# Tuning an antibody Fv against a DUF3847 protein

The target was a DUF3847 domain-containing protein. Its site consisted mainly of two helical stretches and the loop between them, with many charged side chains.

Target sequence: MEALNRKPDLSPRRSMMLDEQTRIEEIGMTVREQRRIACDKHLSDEDKGLCVIAAKILVNGQRIVFDDLMDCFTTEELEKITAFLFPDKAEDGEKKA

Starting Fv: VH: QVHLQQSGAELMKPGASVKISCKATGYDITFSEIEWVKQRPGHGLEWLGEIVPFFNVKHYNEKFKGKATFTTDTSSNTAYMQLSSLTSEDSAVYYCSRWDGAKGMRYWGQGTSVTVSS VL: DIVMTQATPSIPVTPGESVSISCRSNKSIVDDDGNTDLYWFLQRPGQSPRLLIFRVSNRASGVPDRFSGSGSGTAFTLRISRVEAADVGIYFCLQYYDFTSTFGAGTKLELK

Predicted structure:
Amino acid sequence: MEALNRKPDLSPRRSMMLDEQTRIEEIGMTVREQRRIACDKHLSDEDKGLCVIAAKILVNGQRIVFDDLMDCFTTEELEKITAFLFPDKAEDGEKKA
Amino acid sequence: QVHLQQSGAELMKPGASVKISCKATGYDITFSEIEWVKQRPGHGLEWLGEIVPFFNVKHYNEKFKGKATFTTDTSSNTAYMQLSSLTSEDSAVYYCSRWDGAKGMRYWGQGTSVTVSS
Amino acid sequence: DIVMTQATPSIPVTPGESVSISCRSNKSIVDDDGNTDLYWFLQRPGQSPRLLIFRVSNRASGVPDRFSGSGSGTAFTLRISRVEAADVGIYFCLQYYDFTSTFGAGTKLELK
């Protein structure tokens, strides 16, 4: 049996402007990537969420890594990005993680 | 302080179904792995599988697919495992467990005894 | 499927002795990142399991330094120096690889 010859579409879905100079684009994520993050035995619970956010965005057209989220964004900016990616999880009385 | 409180012992008839609860306090289960483990007397430990609520990711030990079903209710911070079509082989103590990889700590519920009698 | 074998079901010991408990997998459990998720637990009668060692060689919080883990690839060892009466119980290894965990069958440590 031949392997399935199909590539997932990970191209940008939608975008937002975080500020006048910073564009955030949502990109696709494979099932394997999501499962790997979800079940990673080395990450804290909190860091799993940040890893998913980092994997699902481009910042000014560039892929980023976990440490970029930790070091290059304010907590308020991260809340905006999170609400953009997960609008059903945006809660009243929003609290930082 | 992290605590996992399981529901009480169950005496069941063959063919029935049972649902075991595991209520977490001291942390939010949303991003956490919750694992389920079976122990029959004299048979050691068997991993049944895991669930991570936020991602709706579930992995079952192949031996228990169709037997065990994992769910969660994040609003009550509670994990559940349902066992279906019970037989005497399902008589065991069942544990829920949480692994915290950043702290290198594992927490266990106190266990729930399920007894299936003829 | 990964099978974890603890070849010795029971080890009698005298307090003060050192003992090694072996656990072997049928395939390498080293993941693509070079990590090995191999754990050791102690279970005393009527109790939930207690984590001793995680990631082959790391002691869990509150575990005395007389417990140590080692190994790589397919062969792993838990060493207990200066065994005490409180160390009696059943020792299980557990692996996690490719979204699945399996336990070894256990090794009972008993006083002579």

Residues are numbered sequentially along each chain, not by an antibody scheme. Binder residues are marked VH or VL, and unmarked residues belong to the target. All structures were computed, and each outcome came from comparing predicted interfaces, not from measurement.

## 1. VH T30I + VH G101L + VL Y39W + VL D98Y

VH Thr30 had no steady target contact. VH Gly101 grazed Lys41, His42 and Leu43, while VL Tyr39 brushed Lys41 and VL Asp98 brushed Arg32. Predicted binding was much weaker than for the starting Fv, which remained the running best. No reliable pose emerged, perhaps because four larger side chains crowded the binding surface.

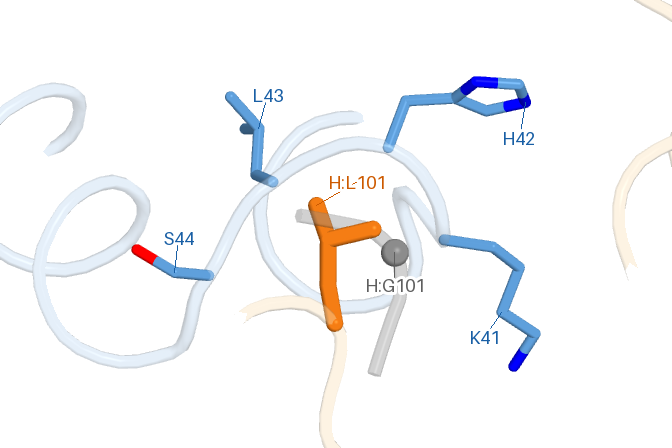
VH G101L is shown with the old side chain in gray, the new in orange, and target residues Lys41 to Ser44 in blue. Each close-up shows one of several predicted models, with close polar atoms joined by dashes; the text goes by what most predictions agree on, which may be fewer bonds.

## 2. VH F31Y + VL D37P + VL R55V + VL Y96V

VH Phe31 rested against Asp45 and VL Tyr96 against Lys41, while VL Asp37 and VL Arg55 each engaged Lys41 and His42. The substitutions were expected to reduce affinity sharply. The complex could not be placed with confidence, plausibly because proline and valine could not replace the side-chain hydrogen bonds to the target loop.

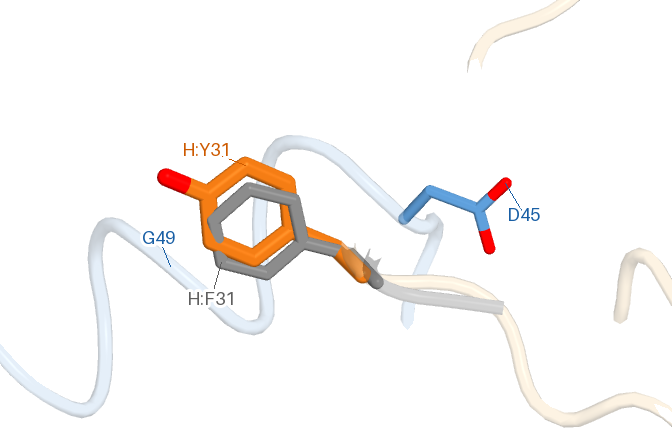
VH F31Y appears beside Asp45 and Gly49.

## 3. VL D32Y + VL F99L

VL Asp32 made no lasting contact, whereas VL Phe99 lay against Arg35, Arg36 and Cys39. Predicted binding was far weaker, with no dependable pose. Leucine may have covered this patch less well than a flat ring, though neither substitution was tested alone.

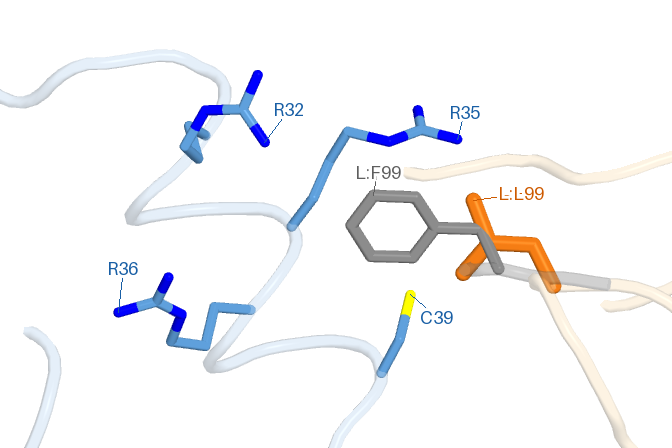
VL F99L is drawn with Arg35, Arg36 and Cys39.

## 4. VH F31N + VH V57K + VH W99Y

VH Phe31 touched Asp45, VH Val57 touched Arg35 and Ala38, and VH Trp99 leaned on Lys41 and hydrogen-bonded to its backbone. A large reduction in affinity was predicted. The pose was unresolved, but a new positive charge near Arg35 and loss of the tryptophan were both plausible costs.

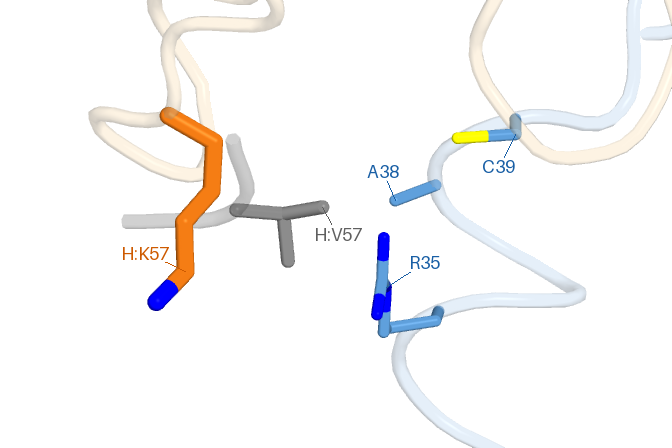
VH V57K is shown near Arg35, Ala38 and Cys39.

## 5. VH F55A + VL Y96Q + VL F99M

VH Phe55 covered Gln34, Ala38 and Val52. VL Tyr96 met Lys41, and VL Phe99 met Arg35, Arg36 and Cys39. Predicted binding was weaker.

VH Ala55 kept its backbone hydrogen bond and packing with Gln34 but lost Ala38 and Val52. VL Gln96 retained Lys41, and VL Met99 lost Arg36. Reduced nonpolar coverage probably outweighed nearby gains, such as VH Phe54 reaching Val52.

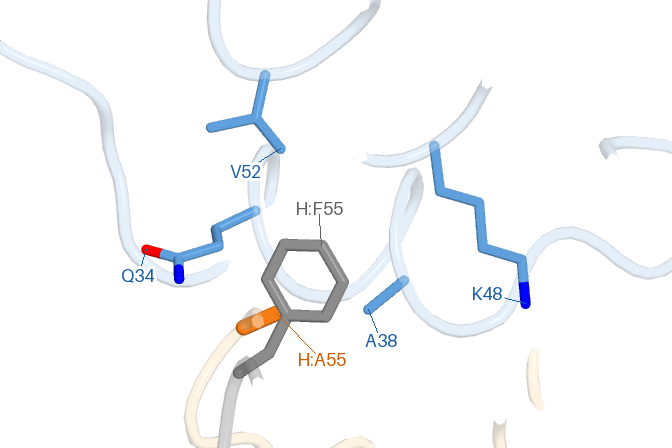
VH F55A appears with Gln34, Ala38 and Val52.

## 6. VH G101T + VL Y96L + VL F99Y

VH Gly101 skimmed the target loop, VL Tyr96 flanked Lys41, and VL Phe99 contacted Arg35, Arg36 and Cys39. The combination was expected to reduce affinity greatly, and it gave no trustworthy pose. Branched side chains may have fitted poorly around Lys41.

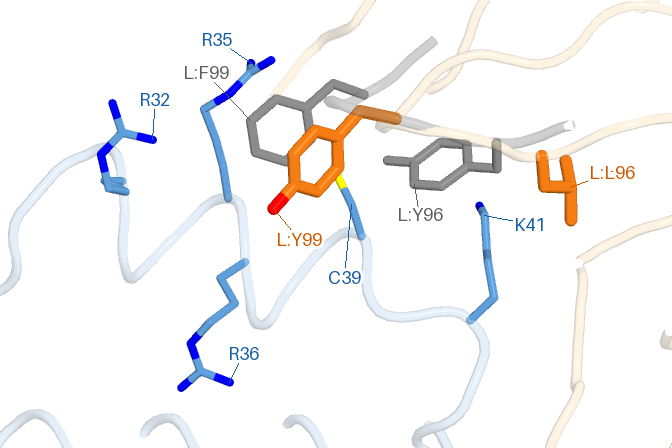
VL F99Y and VL Y96L are drawn with Arg35, Arg36, Cys39 and Lys41.

## 7. VH R98S + VL R55E

VH Arg98 formed a salt bridge with Asp45, and VL Arg55 hydrogen-bonded to His42 and the Lys41 backbone. Predicted binding became much weaker. No reliable complex was found, probably because serine could not form that salt bridge and glutamate could not donate a hydrogen bond to a backbone carbonyl.

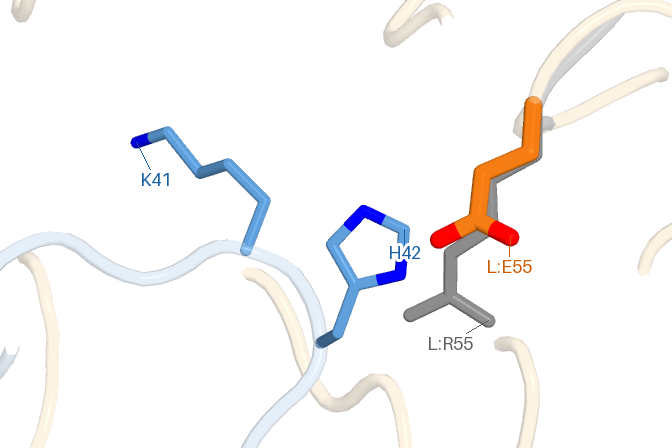
VL R55E is overlaid on the earlier design's pose beside Lys41 and His42.

## 8. VH E33V + VH E50I + VL D37Y

VH Glu33 formed salt bridges with Lys41 and Lys48, VH Glu50 paired with Lys41, and VL Asp37 touched Lys41 and hydrogen-bonded to His42. Expected affinity fell steeply, and the pose was uncertain. Removing three acids at once may have left the charge of Lys41 poorly compensated.

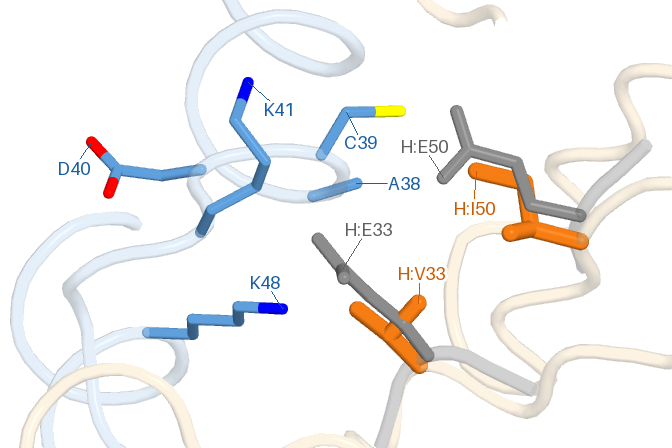
VH E33V and VH E50I appear with Cys39, Lys41 and Lys48.

## 9. VH F31Y + VH E35T + VH R98S + VL R55W

VH Phe31 and VH Arg98 contacted Asp45, VH Glu35 just reached Lys41, and VL Arg55 hydrogen-bonded to the target loop. This candidate had far weaker predicted binding and no settled pose. Loss of charged partners for Asp45 and Lys41 was one possible cause.

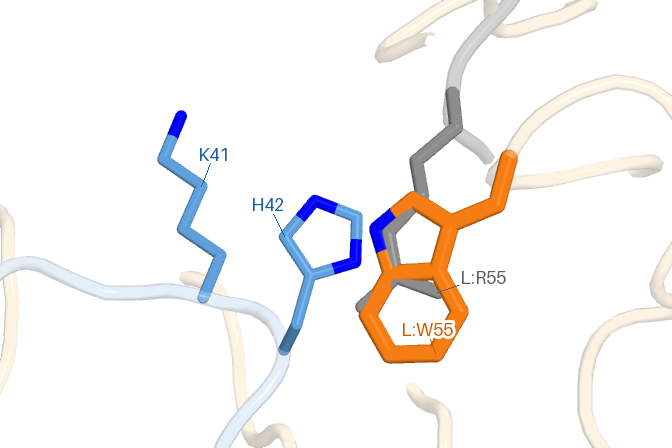
VL R55W is shown beside Lys41 and His42.

## 10. VH S32D + VH V52Y + VL N35H

VH Ser32 brushed Asp45, VH Val52 sat against Ala38, and VL Asn35 touched His42. These substitutions were expected to reduce affinity severely. The complex could not be modelled reliably, although repulsion from Asp45 and crowding at Ala38 were reasonable suspects.

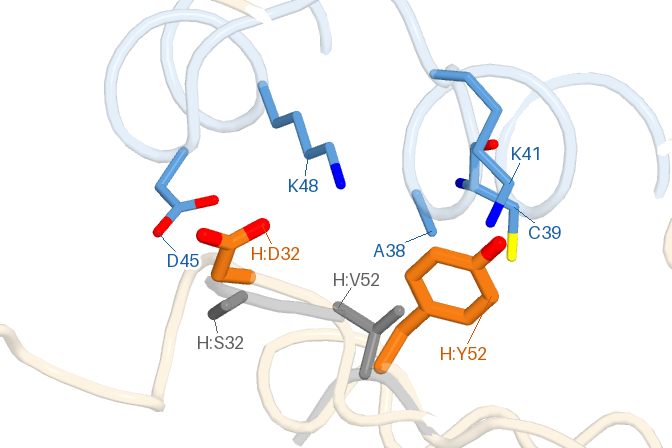
VH V52Y and VH S32D are superimposed on the earlier pose near Ala38, Cys39 and Asp45.

## 11. VH G101A + VL N35S

VH Gly101 grazed Lys41, His42 and Leu43, and VL Asn35 lay against His42. Predicted binding was stronger, and this candidate became the running best.

VH Ala101 now packed against His42, which VL Ser35 only brushed. A methyl group may have suited a space too tight for leucine or threonine, though none was tested alone. Hydrogen bonds to Gln34 and the Lys41 backbone were lost elsewhere, so the contacts explained the gain only partly.

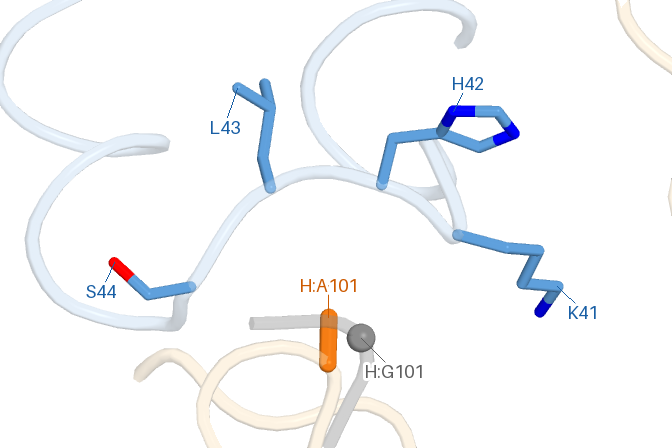
VH G101A is drawn with Lys41, His42, Leu43 and Ser44.

## 12. VH E50Y + VH V57T + VL R55T

VH Glu50 touched Cys39 and paired with Lys41, VH Val57 met Arg35 and Ala38, and VL Arg55 rested on His42. Against the new running best, predicted binding was much weaker.

VH Tyr50 kept only Cys39, VH Thr57 kept only Ala38, and VL Thr55 scarcely reached His42. Lys41 now lay near the positive VH Arg106, and VH Glu33 lost its salt bridge to Lys48, suggesting poorer charge matching.

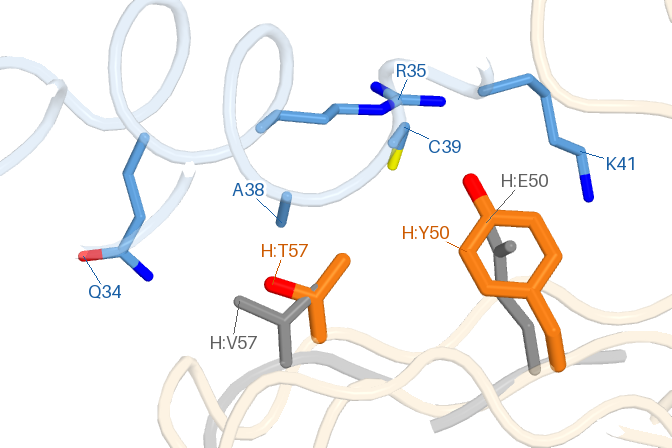
VH V57T and VH E50Y appear with Arg35, Ala38, Cys39 and Lys41.

## 13. VH V57L + VH R106Y + VL F99Y

VH Val57 contacted Arg35 and Ala38, VL Phe99 contacted Arg35 and Arg36, and VH Arg106 had no steady target partner. The set was expected to enhance affinity and was carried forward.

VH Leu57 lay against Arg35, and VL Tyr99 against Arg35 and Cys39. Elsewhere, VL Ser35 gained a hydrogen bond to His42. VH Tyr106 made no steady contact, but removing a positive charge may have eased the approach of Lys41. VL F99Y had also appeared in candidate 6, whose loss may therefore have come from its other substitutions.

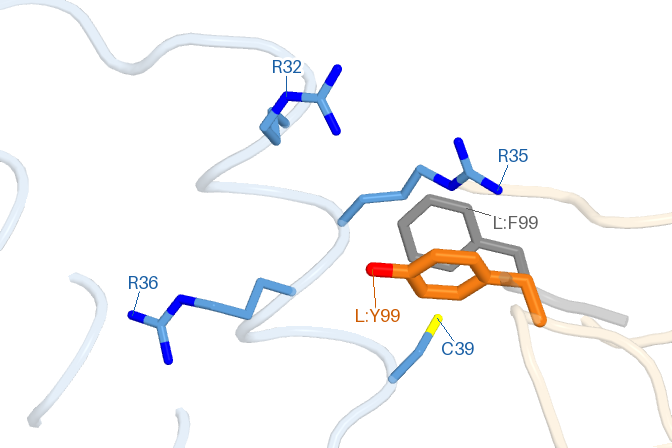
VL F99Y is shown near Arg35, Arg36 and Cys39.

## 14. VH F31L + VH E33V + VH A101S + VH M105N

VH Phe31 touched Asp45, Lys48 and Gly49, VH Glu33 paired with Lys41 and Lys48, and VH Ala101 met His42. VH Met105 had no persistent contact. Predicted binding strengthened, and all four substitutions entered the running best.

VH Leu31 kept Asp45 and hydrogen-bonded through its own backbone to Lys48. VH Ser101 kept His42 and hydrogen-bonded to the backbones of Leu43 and Ser44, while VL Arg55 regained hydrogen bonds to the loop. VH Val33 made only glancing contacts, and VH Asn105 no steady ones. The added hydrogen bonds may have outweighed the salt bridges lost at VH positions 33 and 50. Unlike in candidate 8, VH E33V came with the other acids intact.

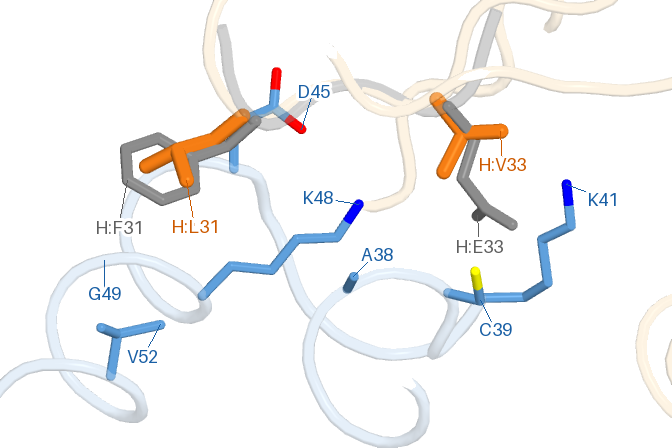
VH F31L and VH E33V are drawn with Lys41, Asp45 and Lys48.

## 15. VH L31Q + VL D37Q

VH Leu31 contacted Asp45 and Lys48, while VL Asp37 touched Lys41 and hydrogen-bonded to His42. The pair was expected to reduce affinity markedly. No convincing pose remained, possibly because glutamine supplied neither leucine's nonpolar surface nor aspartate's charge.

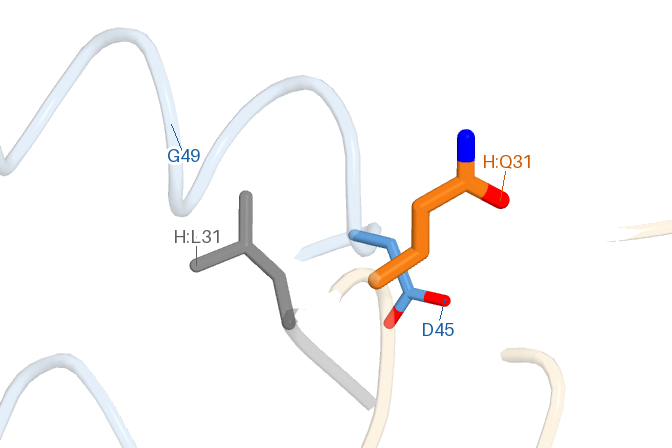
VH L31Q is laid onto the earlier pose beside Asp45 and Gly49.

## 16. VH F54Y + VH A102D + VL Y96D + VL Y99Q

VH Phe54 met Phe86 and Lys89, and VH Ala102 brushed Ser44. VL Tyr96 flanked Lys41, and VL Tyr99 covered Arg35 and Cys39. Predicted binding was far weaker.

VL Asp96 gained a salt bridge to Lys41, and VL Gln99 a hydrogen bond to Arg35. However, VH Tyr54 lost Phe86, VH Asp102 gained nothing, and other loop contacts lapsed. The new polar pairs apparently did not repay the lost packing.

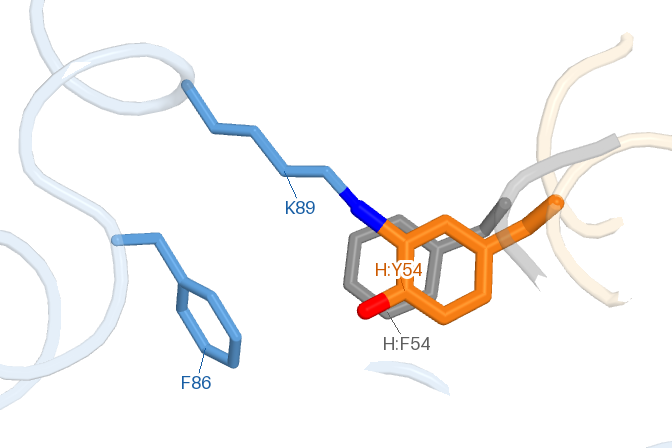
VH F54Y appears with Phe86 and Lys89.

## The resulting design

Candidate 14 was the best overall, with far stronger predicted binding than the start. It carried F31L + E33V + V57L + G101S + M105N + R106Y in VH and N35S + F99Y in VL.

Final Fv: VH: QVHLQQSGAELMKPGASVKISCKATGYDITLSVIEWVKQRPGHGLEWLGEIVPFFNLKHYNEKFKGKATFTTDTSSNTAYMQLSSLTSEDSAVYYCSRWDSAKGNYYWGQGTSVTVSS VL: DIVMTQATPSIPVTPGESVSISCRSNKSIVDDDGSTDLYWFLQRPGQSPRLLIFRVSNRASGVPDRFSGSGSGTAFTLRISRVEAADVGIYFCLQYYDYTSTFGAGTKLELK

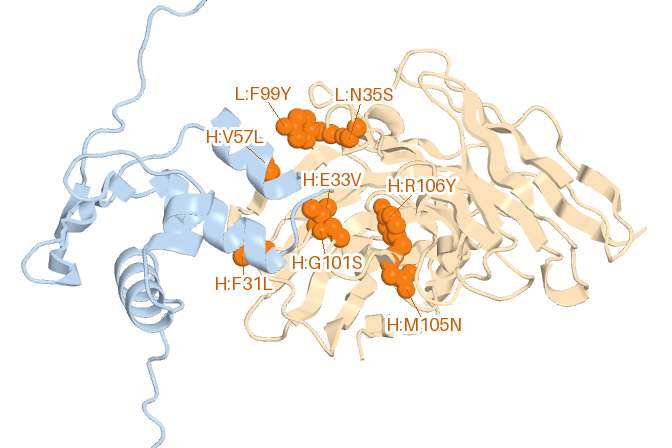
The final complex shows the target in pale blue, the binder in pale orange, and side chains changed from the start as orange spheres.

Because substitutions came in groups, preferences at single positions remained inferences. At the target loop, the predictions favored aromatic and acidic residues around Lys41: VH Trp99, VL Tyr96, VL Asp37 and VH Glu35, which formed its final salt bridge. His42 suited hydrogen-bonding partners in VL Ser35, VL Asp37 and VL Arg55, with the small VH Ser101 reaching the adjacent backbone.

Along the helices, they favored VH Arg98 and VH Leu31 at Asp45, the compact VH Val52 at Ala38, and VH Leu57 and VH His59 against Arg35. Aromatic rings completed the interface: VL Tyr99 at Arg35 and Cys39, VH Phe55 over Gln34, Ala38 and Val52, and VH Phe54 at Phe86 and Lys89.

The predictions disfavored combinations that put bulk at VH positions 52 or 101, replaced VH Arg98, VL Arg55 or VL Asp37, stripped several acids from around Lys41, or removed the rings at VH position 55 or VL positions 96 and 99.